Engineer: An arginine on a loop of Rhodoblastus dihydrofolate reductase, our target, has binder side chains crowding around it. The binder is a 65-residue minibinder.

Target sequence: MNGVPSDLPITIVAAVARNGALGFRNAIPWRAPSDLKRFKEITWGRPLIMGRKTFESIGKPLPGRETVVVTRDPNFFGGEPPARAHLAGDFESAVALANDIGRSLHCAEIIVAGGAAFFRRALPLARFLRLTRVDCEPQADVFFPDVDWRQWTELRRETPPRGEKDEADLEYVDYRRV

Starting binder: NDGLTPEEIKETRAFFEKLLSGYKDFAAKNPDQKLDRRAYQDRVLTFMYLDAPELADQFFDRLMQ

Analyst: That is the target's R31, in a site that mixes basic side chains with hydrophobic patches. The binder meets it mainly through helix 2, with help from helix 3. All structures and binding outcomes here are computed predictions, not measurements.

Engineer: Each candidate is compared with the parent, meaning the best design so far. The binder's A39, on helix 2, only grazes the target's R25 and A27. What happens to binding with A39→L?

Analyst: It likely goes up, and this candidate becomes the parent. Leucine rests against the target's F24 and R25, probably covering nonpolar surface that alanine is too short to reach.

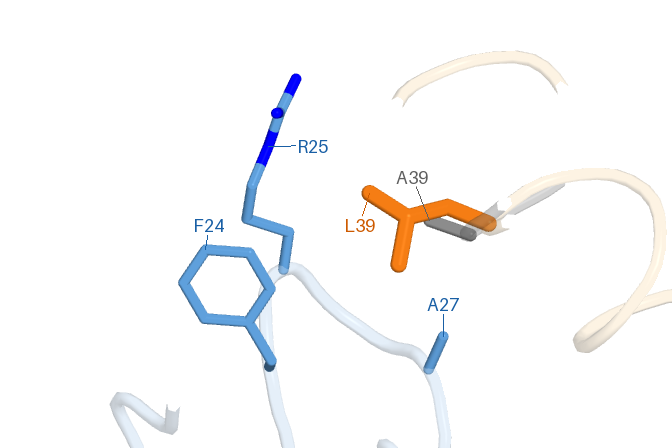
A39→L beside the target's F24, R25 and A27, with the old side chain gray, the new one orange and target residues blue. In every panel, a dashed line is a polar contact in that particular model; only those that persist from model to model count as bonds in the text.

Engineer: F47, on binder helix 2, lies against the target's I58 and K60. In the model, does F47→A tighten or loosen the complex?

Analyst: It loosens the modelled complex greatly. Alanine makes no lasting contact, and the binder adopts a different pose. The ring appears to be a hydrophobic anchor that a methyl group cannot replace.

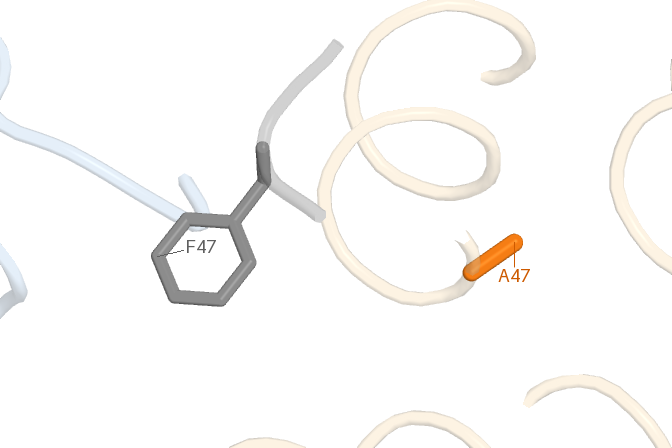
F47→A, with the parent overlaid on the candidate's pose.

Engineer: The binder's D36, on helix 2, forms a salt bridge with the target's R25. If I'm considering ordering D36→K, does it bind better or worse than the parent?

Analyst: Far worse, by prediction. Lysine finds no steady partner and the pose shifts, parting the binder's D2 from target K40 and its L39 from target F24. A positive charge facing R25 probably turns attraction into repulsion.

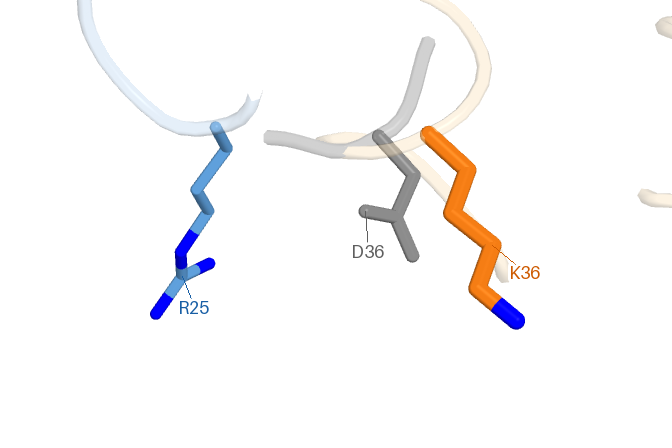
D36→K beside the target's R25.

Engineer: R38, on binder helix 2, pairs with the target's E167 but also leans on its like-charged R31. Should R38→D count as a gain of binding?

Analyst: No, it is predicted to lose binding. Aspartate only brushes R31, and the bridge to E167 is gone. Removing the repulsion apparently fails to repay what the long arginine provides.

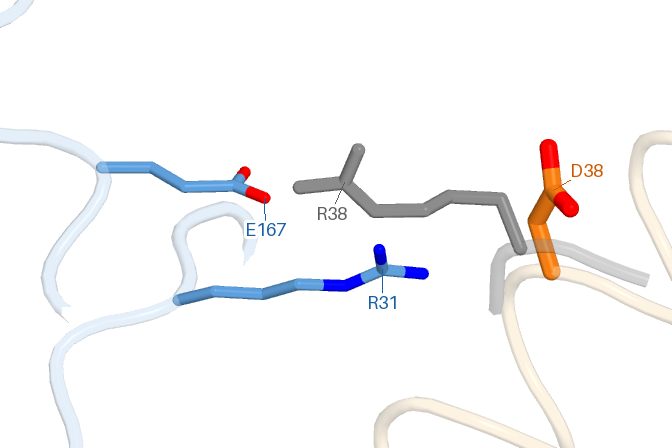
R38→D with the target's R31 and E167.

Engineer: D36→E keeps the charge of the binder aspartate that pairs with target R25. Would binding suffer?

Analyst: Yes, predicted binding suffers badly. Glutamate holds no steady contact, and the binder sits differently. Charge alone seems insufficient here: the extra methylene may put the carboxylate in an unsuitable place.

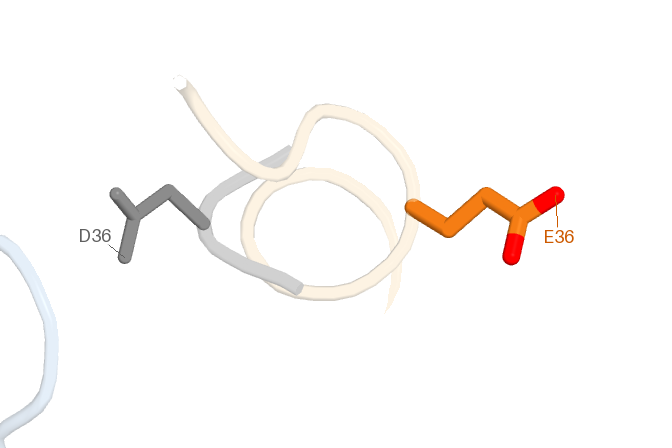
D36→E, with the parent overlaid on the candidate's pose.

Engineer: On binder helix 2, L45 touches the target's R31 and P33, and T46 touches its L36. With L45→F and T46→K together, would the binder hold on more firmly?

Analyst: No, far less firmly in the prediction, which gives no reliable placement. Added bulk or a charge against hydrophobic surface could be responsible, but the two replacements cannot be judged separately.

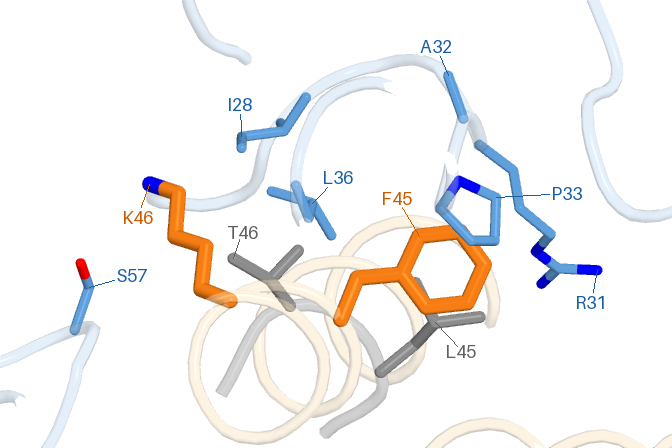
L45→F and T46→K overlaid on the parent's pose, near the target's I28, R31, P33 and L36.

Engineer: The binder's R43, also on helix 2, hydrogen-bonds to the backbone of target R25 and N26 and rests on A27. What does R43→F do to binding?

Analyst: It likely falls sharply, and no trustworthy pose emerges. A phenyl ring cannot donate hydrogen bonds, so the binder probably loses an important hold on this loop's backbone.

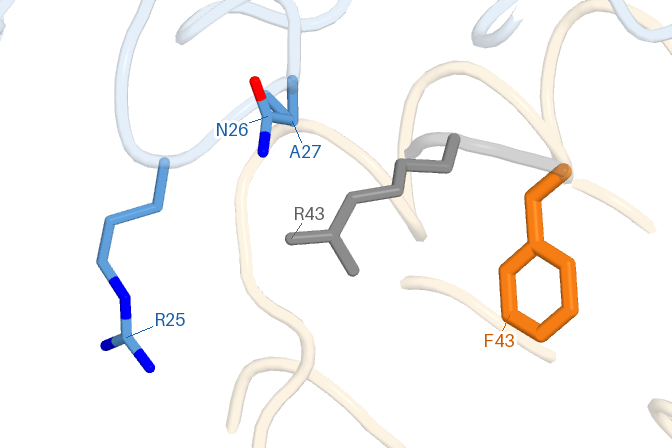
R43→F overlaid on the parent's pose, with the target's R25, N26 and A27.

Engineer: F60, on binder helix 3, sits against the target's K165. Does F60→Y make the modelled complex tighter or looser?

Analyst: Looser, in the model. Tyrosine still meets K165, and the binder's F15 even gains contact with target K60. These contacts don't explain the decline.

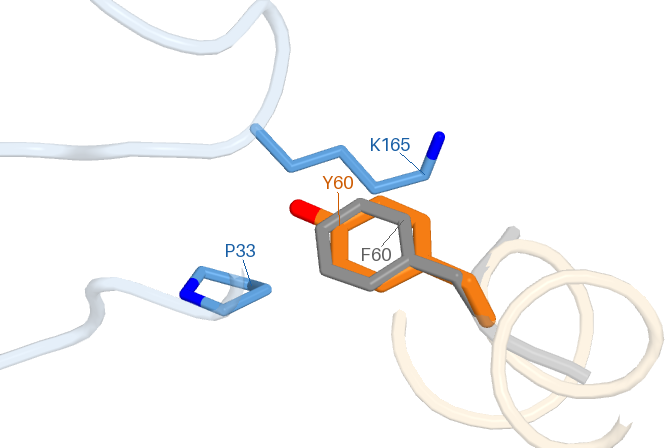
F60→Y with the target's P33 and K165.

Engineer: On binder helix 2, L35 skims the target's F24 and R25. The binder's L50 nestles against target L36, F39 and I58, with a backbone hydrogen bond to R65. Would ordering L35→E with L50→E get me a better or worse binder?

Analyst: Neither; predicted binding is about the same, so the parent stays. E35 bridges to target R25. E50 bridges to target R65, touches L62 and makes a backbone hydrogen bond to K40. The binder's T46 gains target I58, but its D36 loses the bridge to R25 and its D2 lets go of K40. Gains and losses may cancel, though neither replacement is seen alone.

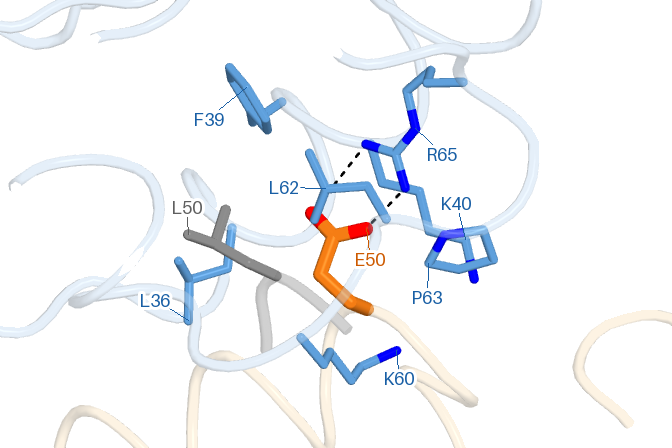
L50→E among the target's L36, F39, K40, L62 and R65.

Engineer: In the parent, D57 on helix 3 has only a glancing contact with the target's K165. Is D57→W a gain-of-binding replacement?

Analyst: No, a large loss is predicted, with no dependable pose. So faint a contact hardly explains that. Tryptophan may be too bulky, or the acid may matter near the target's lysines, since it pairs with K37 in the starting design.

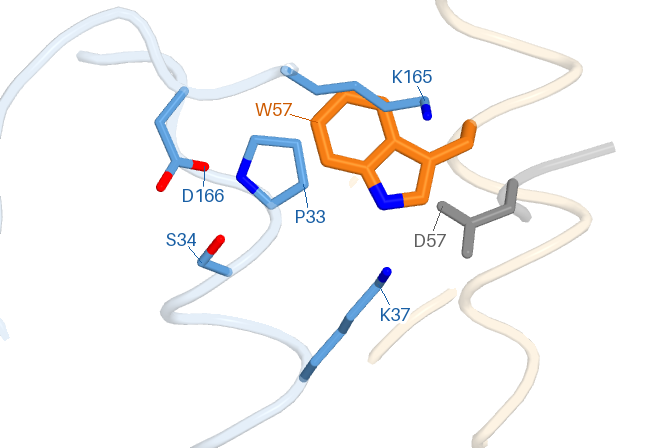
D57→W overlaid on the parent's pose, near the target's P33, K37 and K165.

Engineer: P53, on binder helix 3, tucks against the target's K37 and K40. If P53→W were made, would binding suffer?

Analyst: Yes, severely, according to the model, which cannot place the binder with confidence. Proline is compact and restrains the backbone, and tryptophan may upset either the fit or the local shape.

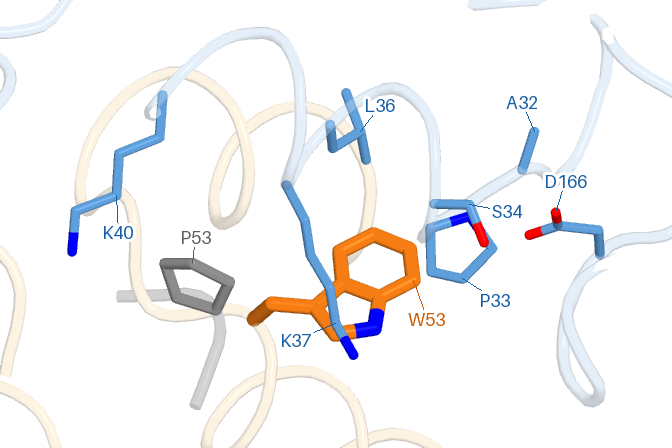
P53→W overlaid on the parent's pose, near the target's L36, K37 and K40.

Engineer: The binder's Y49, on helix 2, covers the target's P33 and L36. Would Y49→M give a firmer hold?

Analyst: No, a much weaker one is expected, and the pose is uncertain. Methionine is hydrophobic, but its flexible chain probably cannot stand in for a broad, flat ring against proline and leucine.

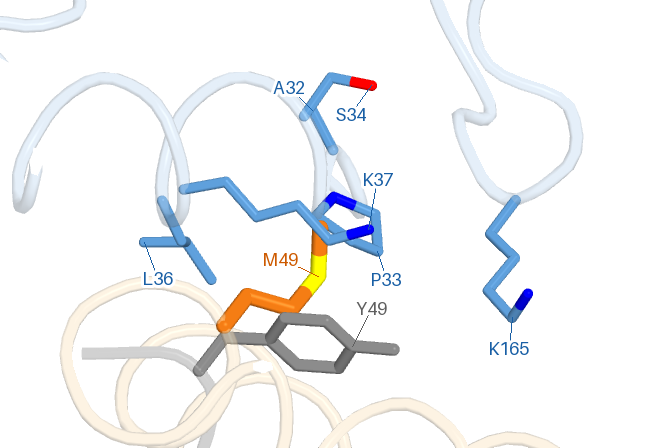
Y49→M overlaid on the parent's pose, near the target's P33, L36 and K37.

Engineer: Back at the binder's P53, against target K37 and K40, what happens to binding with P53→Q?

Analyst: It likely drops steeply, with no convincing pose. Glutamine is slimmer and more polar than tryptophan, so the shared problem seems to be losing proline's compact, rigid ring.

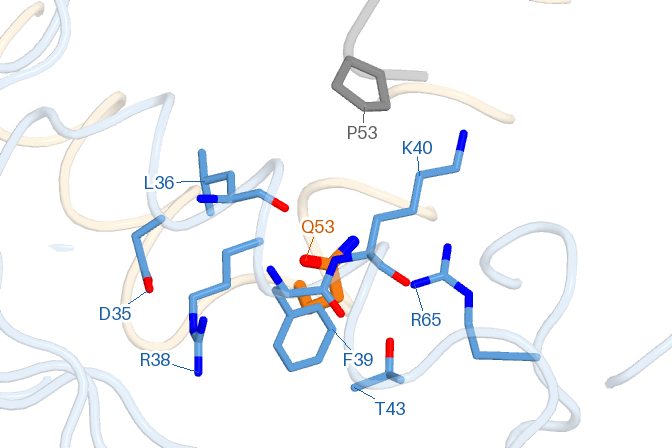
P53→Q overlaid on the parent's pose, near the target's L36, F39 and K40.

Engineer: D42, on binder helix 2, makes a salt bridge with the target's R31. Does D42→N tighten or loosen the computed complex?

Analyst: It tightens the computed complex, so N42 joins L39 in the parent. Asparagine hydrogen-bonds to both R31 and the backbone of target I28. The binder's F15 picks up target K60 and its L39 reaches A27, while its D2 loses the salt bridge to K40 and its R38 stops leaning on R31. An amide can donate as well as accept hydrogen bonds, which probably suits this loop better than a charge does.

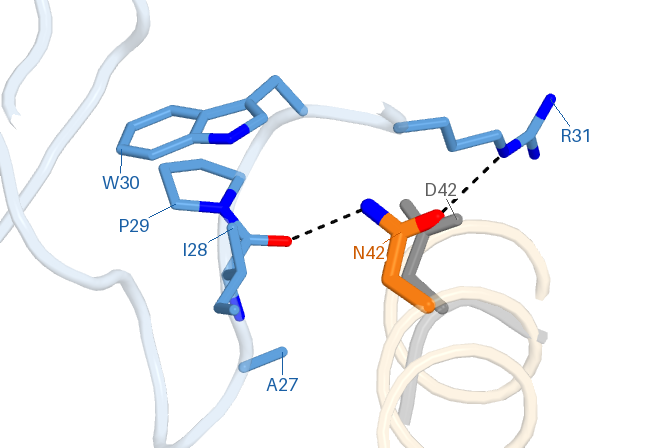
D42→N beside the target's loop from A27 to R31.

Engineer: The binder's F15, on helix 1, touches target K60. Its D51, on helix 2, bridges to that lysine, touches target P63 and has a backbone hydrogen bond to K40. Should F15→Y with D51→L be considered a gain of binding?

Analyst: Yes, a gain is predicted, and both carry forward into the parent. Y15 keeps the K60 contact and hydrogen-bonds to the backbone of target I58. L51 settles against target I58, K60 and L62, and the binder's D2 regains its bridge to K40. The added hydrogen bond, the nonpolar packing or both could be responsible.

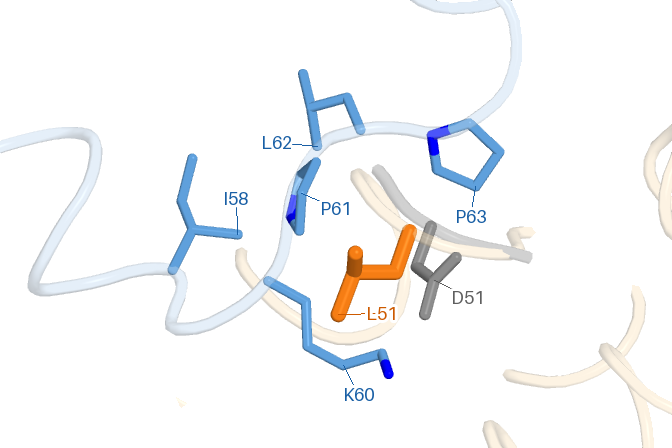
D51→L with the target's I58, K60, L62 and P63.

Engineer: This parent's P53 still rests on the target's K37 and K40. If I order P53→Q in this background, should I expect better or worse binding?

Analyst: Expect far worse. Again the model offers no reliable arrangement, suggesting that the improvements elsewhere do not make proline dispensable.

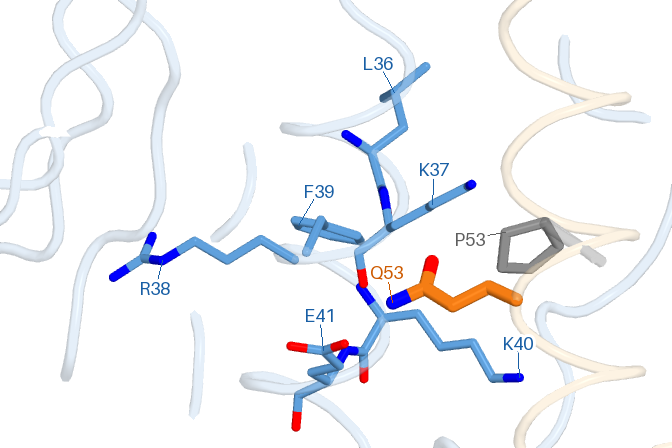
P53→Q overlaid on the parent's pose, near the target's K37, K40 and E41.

Engineer: L4, in a binder loop, touches target P63, while the binder's Y49 lies across target P33, L36 and K37. Would binding suffer with L4→P and Y49→H together?

Analyst: Yes, heavily, in the prediction. Histidine keeps the same neighbours, but P4 has no stable contact. The binder's D2 also releases target K40, and its L50 leaves target L36. Proline may reshape the loop, or the smaller, more polar ring may pack less well; the pair leaves that open.

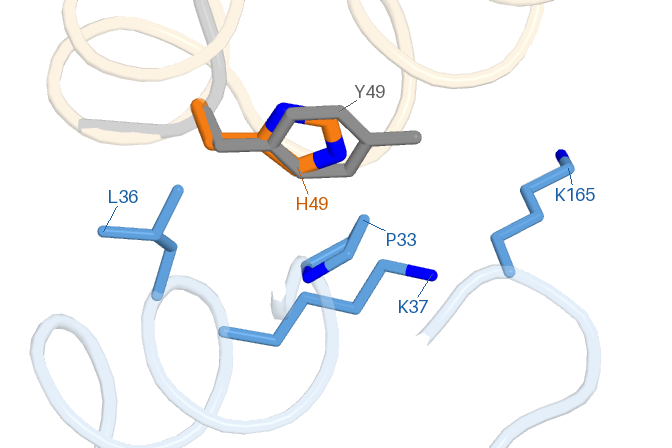
Y49→H with the target's P33, L36, K37 and K165.

Engineer: The binder's L39 now contacts the target's F24, R25 and A27. Would L39→V hold the target more firmly?

Analyst: No, about as firmly in the model, so the parent keeps leucine. Valine retains F24 and R25 but not A27. The binder's L35 gains F24, while its N42 loses packing against R31 and its R43 against N26 and A27. Reaching F24 and R25 may be most of what this position needs.

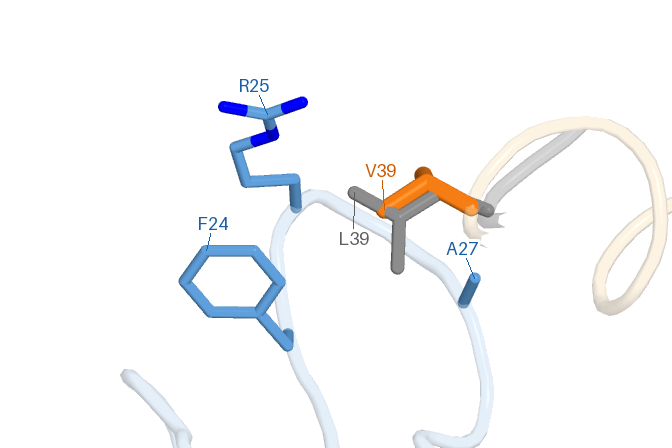
L39→V with the target's F24, R25 and A27.

Engineer: Which design comes out best overall?

Analyst: The one carrying F15→Y, A39→L, D42→N and D51→L. It is predicted to bind far better than the start, with a confidently modelled interface.

Its sequence: NDGLTPEEIKETRAYFEKLLSGYKDFAAKNPDQKLDRRLYQNRVLTFMYLLAPELADQFFDRLMQ

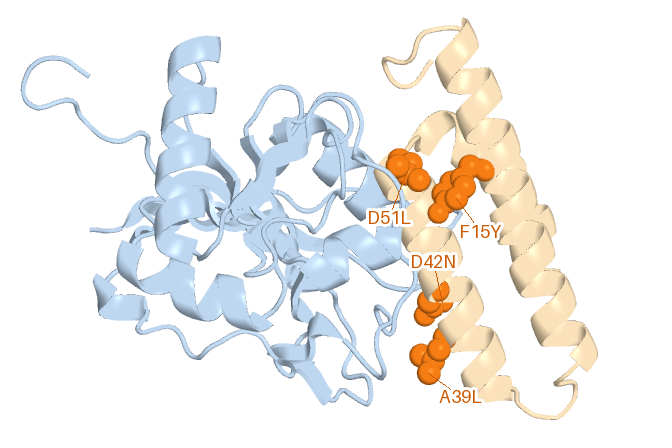
The whole final complex, with the target pale blue, the binder pale orange and side chains that differ from the start as orange spheres.

Engineer: What does this target want from a binder?

Analyst: The predictions favor a helix 2 that combines hydrophobic packing with precisely placed polar groups. That means aromatic rings at binder F47, against target I58, and at Y49, against target P33 and L36. Binder position 39 suits leucine or valine against target F24 and R25. For polar contacts, they favor the binder's short D36 facing target R25, R43 on the loop backbone, N42 between target I28 and R31, and R38 reaching target E167.

They also favor the binder's P53 and F60 on helix 3, and Y15 with L51, as a pair, around target I58 and K60. Binder positions 35 and 50 accept glutamates together, without a net gain.

The predictions argue against lengthening D36 or reversing its charge, removing the rings at 47 and 49, giving up R43's hydrogen bonds or replacing P53. Tryptophan at 57, tyrosine at 60, F45 with K46, and P4 with H49 are also disfavored. Although the site is rich in arginine and lysine, adding acids to the binder is no shortcut: fit and hydrogen-bond geometry appear to matter at least as much as charge.